Mutating a nanobody against a Bradyrhizobium elkanii DUF2190 protein

The target was a DUF2190 family protein from Bradyrhizobium elkanii. The site combined short stretches of strand with neighbouring loops rich in proline, serine and glycine.

Target: MRRREAGHLGFPSCSHSTSRASIAHPKITHMKNQTQKGDAVTVVAPAGGMVSGNGYLFGSMFGIAAETVAAGVSTTLWLVGCYTLPKNSAEAWTFGALIYWDPVTNGGQCTITPGTLKKIGVATAAASNPSPTGNVRLNGVFTS

Starting nanobody: EVQLVESGGGLVQAGGSLRLSCVASGITIANYLMAWYRQPPGNERDWVATIRGRFTDYADSVKGRFTVSRDNAKNTLYLQMNSLEPEDTATYYCWDNRGDIWGQGTLVTVSS

A model of the two together, with the target as the first chain:
């Protein structure tokens, strides 16, 4: 079970979430093509490695590094969940705002300015201008 | 137990300099998102500076005067404050994103 984190920079935390009791096993006799749930995928760390808690793009896939690893190491990338991520400090966010990823500025940060950037999720709390981070629920799906 | 302990605050004349330290225990600071905040008397906490790996960012009011840095071997975050102004008077806090962890603060008073 994966633990979730809360942010406190004037923001309400993203929801801490979840376990479910196993229900009695429903008869699932036809689904044989699932390889995993897809909340996370395995990636190979790029040049420069990866740092736990940072956001990374792999093509059109955005996620959060589960662990700090050197380049070339296979590791877990979380594609869904609520995270506190670096943001364009000169923006105010409202709850529910669409969030995009700028992979260049300050080594990667969130913005509410779409441009040609990939949409990664929505704000789960307001954020003041200025402020360094924002709370984001990842959509788990890329748009090109 | 995870702790952040700030030090280096004090009374300084306008135009002067101070270096604040934040010693972390129970966690490593290398490459992780950390920040400095300040709370002026009677006001809310304001963001001052952020460091993440080699990347830094600053509030406009301190750009060019303040520098955030770290010493991974000492597990210590620093804030070098130059050209101090009376408006910089505040309690300064270090903060770690991973668990929303705050230090106890260190008071900086800038006299005119």
């Amino acid at each position: 079970m994966r633990r979730r984190e809360a942010g406190h920079l004037g923001f309400p935390s993203c929801s801490h979430s979840t376990s479910r009791a196993s229900i009695a096993h429903p008869k699932i006799t036809h689904m044989k093509n699932q390889t995993q749930k897809g909340d996370a995928v395995t990636v190979v760390a790029p040049a420069g490695g990866m740092v736990s808690g940072n956001g990374y793009l792999f093509g059109s896939m955005f996620g959060i590094a589960a662990e700090t690893v050197a380049a070339g190491v296979s590791t877990t990338l979380w594609l869904v969940g609520c995270y506190t991520l670096p943001k364009n400090s000169a923006e105010a966010w409202t709850f529910g705002a669409l969030i995009y990823w700028d992979p260049v500025t300050n080594g990667g940060q969130c913005t509410i300015t779409p441009g040609t950037l990939k949409k990664i999720g929505v704000a789960t709390a307001a954020a003041s201008n200025p402020s360094p981070t924002g709370n984001v629920r990842l959509n788990g799906v890329f748009t090109s | 137990e995870v702790q952040l302990v700030e030090s280096g605050g004090g009374l300084v004349q306008a135009g002067g300099s101070l270096r604040l330290s934040c010693v972390a225990s129970g966690i490593t600071i290398a490459n992780y998102l950390m920040a400095w905040y300040r709370q002026p008397p009677g006001n809310e906490r304001d963001w001052v500076a952020t460091i993440r790996g080699r990347f830094t960012d600053y509030a406009d009011s301190v750009k060019g005067r303040f520098t955030v840095s770290r010493d991974n071997a000492k597990n210590t975050l620093y804030l070098q404050m130059n050209s101090l102004e009376p408006e910089d008077t505040a309690t300064y806090y270090c903060w770690d994103n991973r668990g929303d962890i705050w230090g106890q603060g260190t008071l900086v008073t800038v006299s005119s």

Every effect below came from comparing predicted interfaces, so structures and outcomes alike were computed, not measured. Numbering is sequential along each chain, rather than by an antibody scheme.

Initially, the nanobody's CDR1 lay against target Val51 and Ser52, CDR2 met target Ser89 and the Asn106–Gly108 loop, and CDR3 touched target Thr84. Framework Trp47 covered target Pro130–Pro132. Each mutant was made from the best design so far, called the parent.

1. Predicted affinity after N31G/Y32F/R52K/D57S stood far below the parent's. In the parent, Asn31 and Tyr32 rested on target Val51, while Tyr32, Arg52 and Asp57 hydrogen-bonded to the target's Thr68, Asn106–Gly108 backbone and Ser89, respectively. The mutant could not be placed reliably. Disturbing these polar groups together was probably costly, but no single change could be blamed.

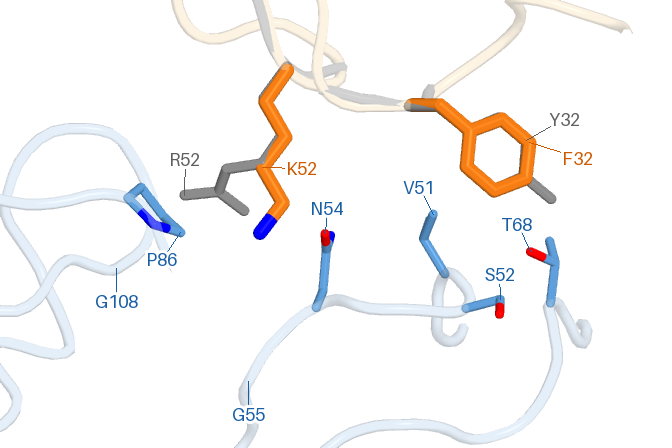
R52K and Y32F overlaid on the parent's pose, with old side chains gray, new ones orange, and target residues including Val51, Thr68 and Gly108 blue. Here and below, any dashes link polar atoms that lie close in one sampled model; the text counts only contacts that most of the models share.

2. The R98N mutant's modelled binding greatly underperformed the parent's. Arg98 in CDR3 had no consistent target contact, yet replacing it left the binding mode uncertain. The contacts did not explain the drop.

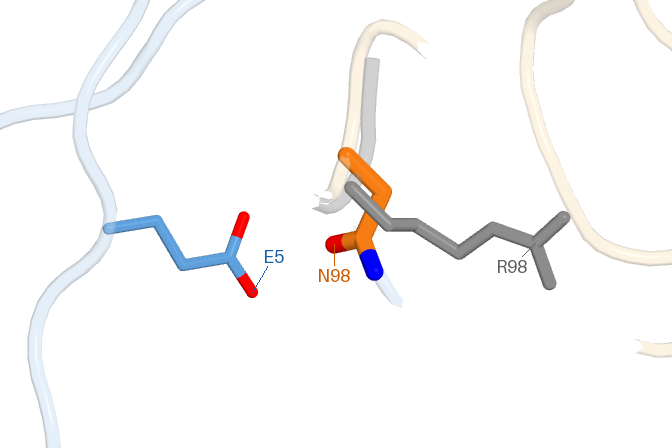
R98N overlaid on the parent's pose, with target Glu5.

3. With N97F, predicted binding appeared enhanced. This CDR3 position touched target Thr84 both before and after, though the nanobody shifted. A phenyl ring may have covered that strand surface better than a small amide, which is costly to bury without hydrogen-bond partners. This became the parent.

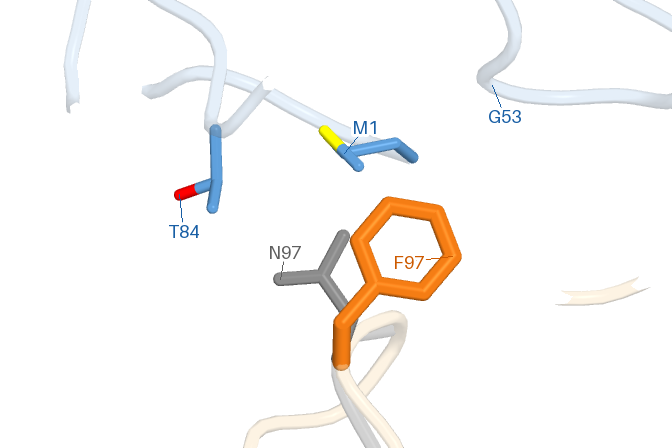
N97F with target Met1, Gly53 and Thr84.

4. R52Q sharply lowered predicted affinity. Arg52 in CDR2 had leaned on target Pro86 and hydrogen-bonded to the backbone of target Asn106 and Gly108; glutamine gave no dependable pose. Arginine's long reach and multiple donors probably suited the loop's backbone carbonyls better than a shorter, neutral amide.

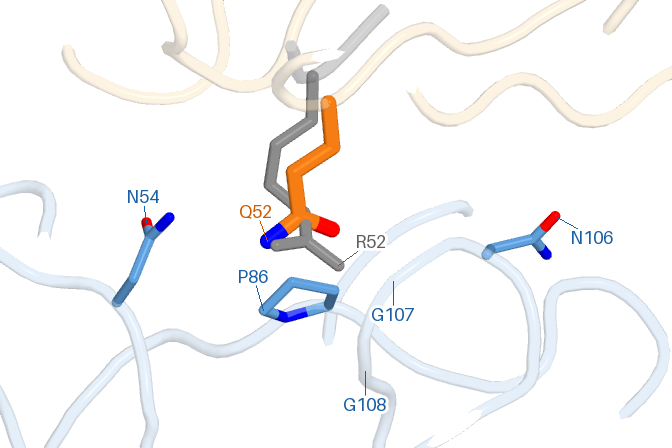
R52Q with target Pro86 and Asn106–Gly108.

5. Computed affinity after T28P/N31L/R54D/R98N stood above the parent's. Binder positions 28 and 54 had no lasting contacts either way, and Leu31 only grazed target Val51 and Thr68, where Asn31 had rested on Val51. Asn98, unlike the arginine, hydrogen-bonded to target Asn54 and the Ser52 backbone. The pose moved, with binder Phe97 gaining target Pro86 and Thr133 while binder Leu33 lost Thr133. The new bonds plausibly helped, but R98N alone had done badly in the starting design, so its effect probably depended on the surrounding changes. All four were carried forward.

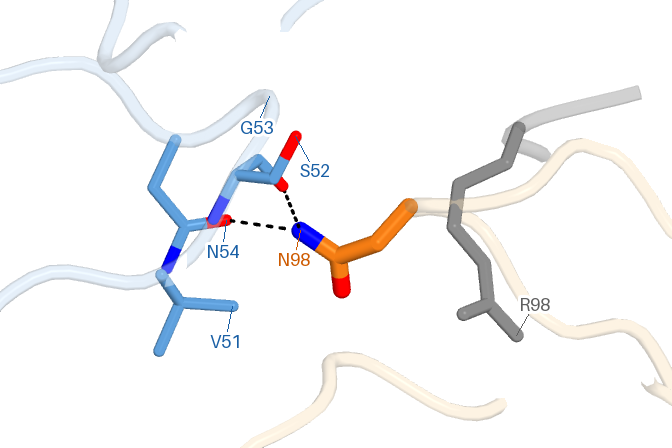
R98N with target Val51, Ser52, Gly53 and Asn54.

6. The L31Y mutant's predicted binding underperformed the parent's. Leu31 in CDR1 had brushed target Val51 and Thr68, whereas tyrosine kept no stable contact. The larger, more rigid ring may have been unable to settle against those small side chains.

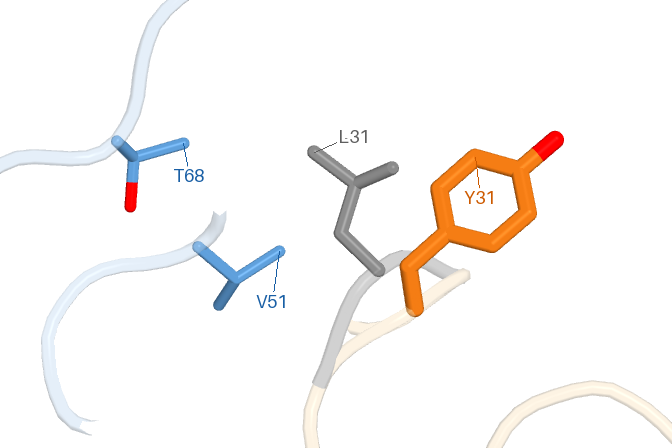
L31Y with target Val51 and Thr68.

7. In the presence of R52N, modelled binding appeared diminished. Asn52 in CDR2 kept the hydrogen bond to the target's Asn106 backbone but lost the one to Gly108. Asparagine could still donate to the loop, but was probably too short to span it.

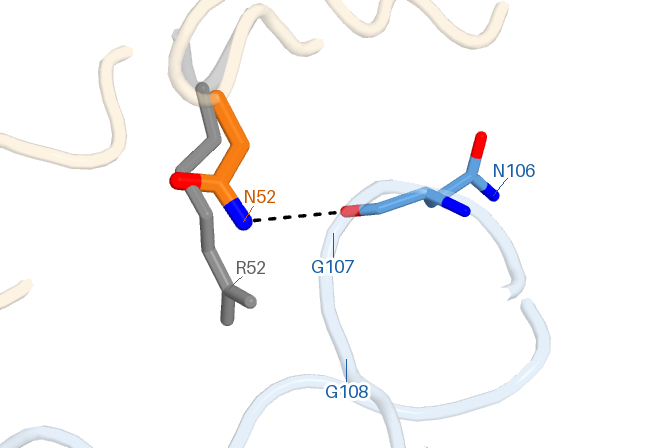
R52N with target Asn106–Gly108, the parent overlaid on the mutant's pose.

8. T50Y/R52A/D57T/F97Q cut expected affinity steeply. The parent's Thr50 had skimmed target Pro132, its Arg52 and Asp57 had supplied the CDR2 hydrogen bonds, and its Phe97 had covered target Thr84, Leu85, Pro86 and Thr133. No convincing complex emerged. Polar bonding and aromatic packing were altered together, so their costs could not be separated.

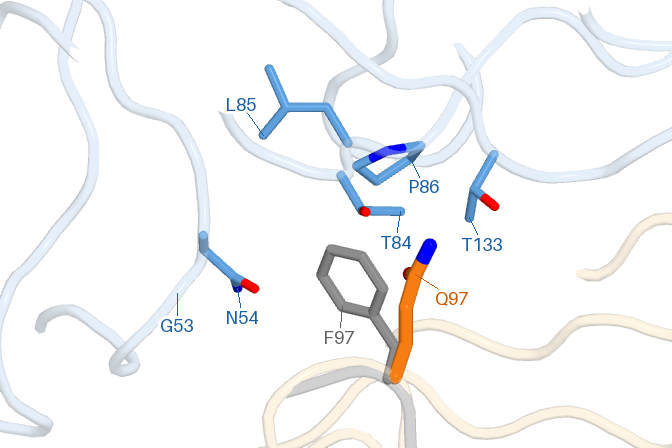
F97Q overlaid on the parent's pose, with target Thr84–Pro86 and Thr133.

9. Predicted affinity after L31H fell below the parent's. His31 in CDR1 sat more fully on target Val51 than leucine had, but binder Phe97 lost target Pro86 and binder Asn98 lost its bond to target Asn54. The local gain seemed to be outweighed by the disturbance to CDR3.

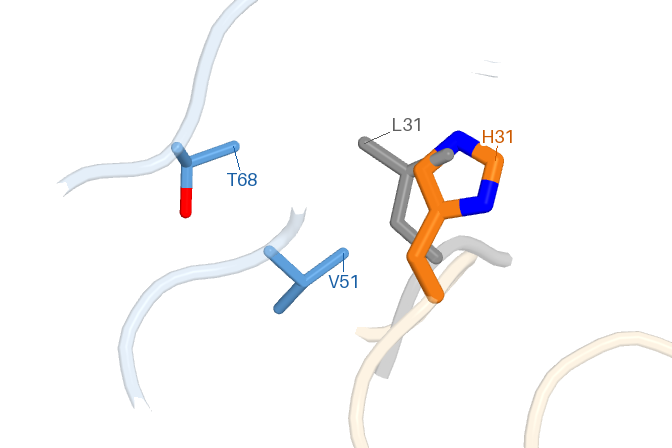
L31H with target Val51 and Thr68.

10. The R52V mutant's computed binding trailed the parent's by a wide margin. Its placement was unresolved, where Arg52 in CDR2 had held the backbone of target Asn106 and Gly108. Valine's short, branched side chain cannot donate hydrogen bonds, which likely left that loop unanchored.

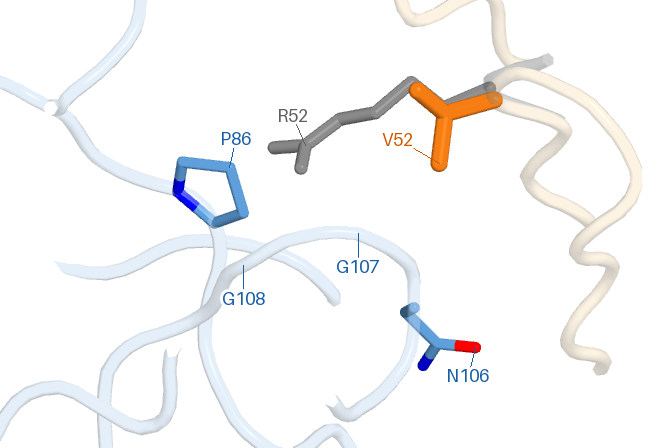
R52V with target Pro86 and Asn106–Gly108.

11. With D57Y, predicted binding appeared greatly diminished. Asp57 in CDR2 had hydrogen-bonded to target Ser89, and the tyrosine mutant had no trustworthy pose. A compact carboxylate is a good acceptor for serine; the bulky ring may have both broken that pairing and crowded the interface.

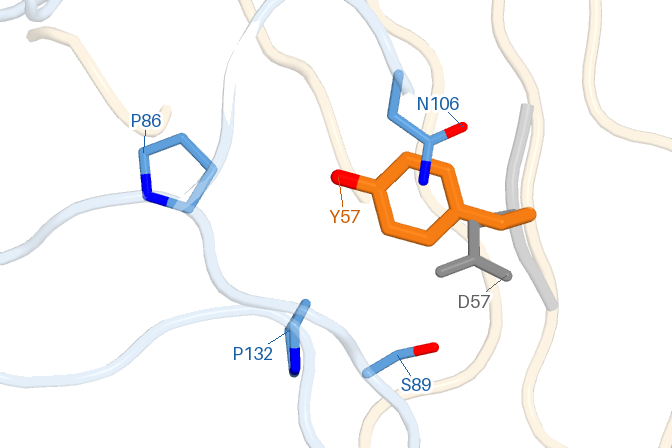
D57Y with target Pro86, Ser89, Asn106 and Pro132.

12. G99N raised predicted affinity. Neither residue at this CDR3 position touched the target consistently, so contacts offered no explanation. Replacing flexible glycine might have steadied the loop carrying binder Phe97 and Asn98. The change was kept.

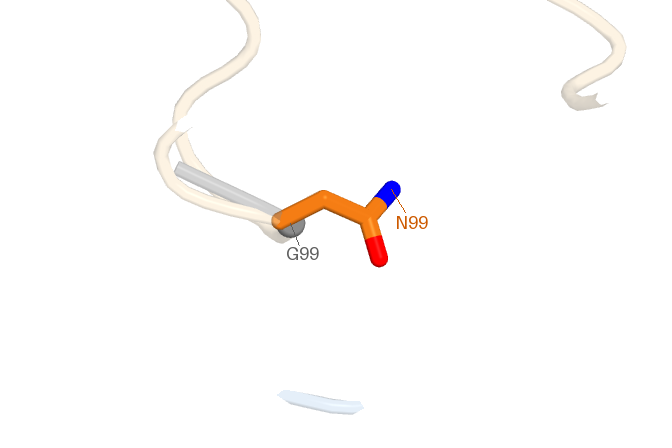
G99N, with no target residue close enough to draw.

13. Modelled affinity after F97N stood far below the parent's. This CDR3 reversion removed the ring lying across target Thr84, Leu85, Pro86 and Thr133, and the complex was no longer well defined. Together with mutant 3, it suggested that this patch rewarded a large nonpolar side chain.

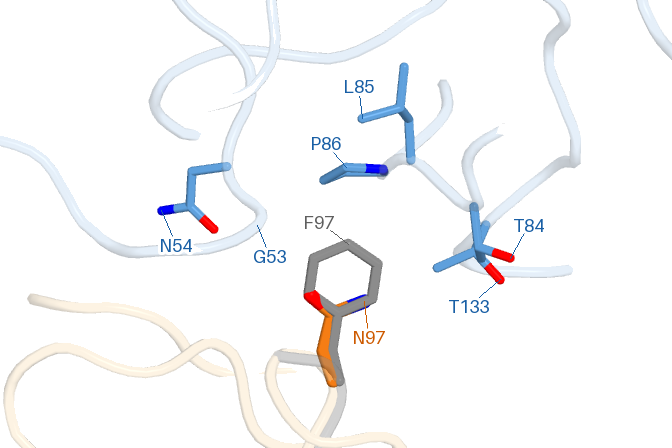
F97N overlaid on the parent's pose, with target Thr84–Pro86 and Thr133.

14. The L31N mutant's predicted binding fell short of the parent's. The restored CDR1 asparagine lightly touched target Val51 and Asn54 instead of Val51 and Thr68, and framework Tyr37 lost target Pro132. This isolated one change from mutant 5 and indicated that leucine helped here, perhaps through how the whole nanobody sat.

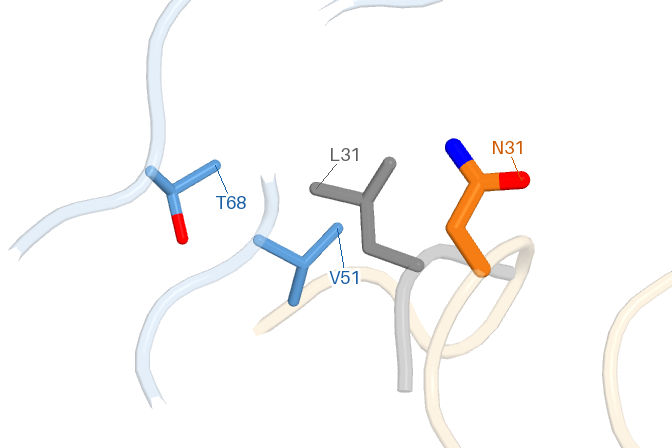
L31N with target Val51 and Thr68.

15. In the presence of A59P, computed binding appeared enhanced. Ala59 in CDR2 had only just reached target Pro130, whereas proline settled against it. The ring probably added nonpolar contact and may also have stiffened the backbone. This change was kept.

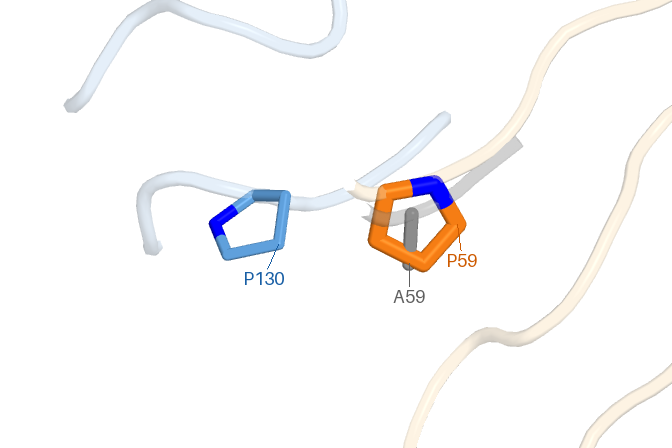
A59P with target Pro130.

The best design overall was mutant 15, carrying T28P/N31L/R54D/A59P/N97F/R98N/G99N. It had a confidently modelled interface and was predicted to bind far better than the start.

Final nanobody: EVQLVESGGGLVQAGGSLRLSCVASGIPIALYLMAWYRQPPGNERDWVATIRGDFTDYPDSVKGRFTVSRDNAKNTLYLQMNSLEPEDTATYYCWDFNNDIWGQGTLVTVSS

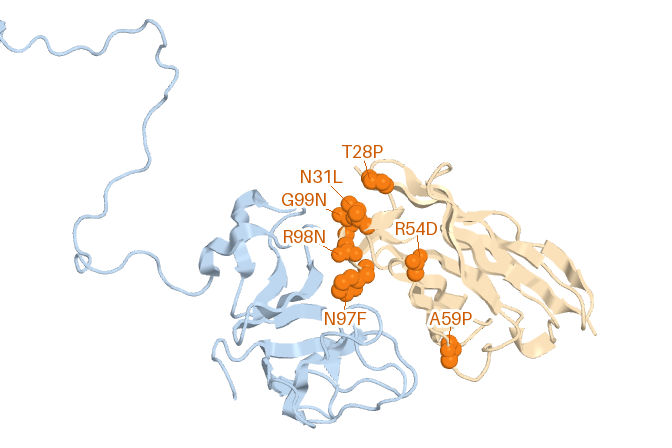
The final complex, with the target pale blue, the nanobody pale orange, and side chains that differ from the start as orange spheres.

For this target, the predictions favored nonpolar packing combined with well-placed hydrogen bonds. In CDR3, that meant aromatic Phe97 over target Thr84–Pro86 and Thr133. Beside it, the Asn98 amide bonded to target Ser52 and Asn54, though its benefit was never isolated. In CDR2, they favored the long donor Arg52 at the target's Asn106–Gly108 backbone, the compact acceptor Asp57 at target Ser89, and Pro59 against target Pro130. Binder Leu31 and Asn99 were preferred despite little or no contact. The nanobody's Tyr32, Leu33, Tyr37, Trp47, Phe55 and Trp95 supplied further packing, but none was tested alone.

The changes to avoid, by these predictions, were glutamine, asparagine or valine at binder position 52, tyrosine at 57, a small amide at 97, and tyrosine, histidine or asparagine in place of Leu31.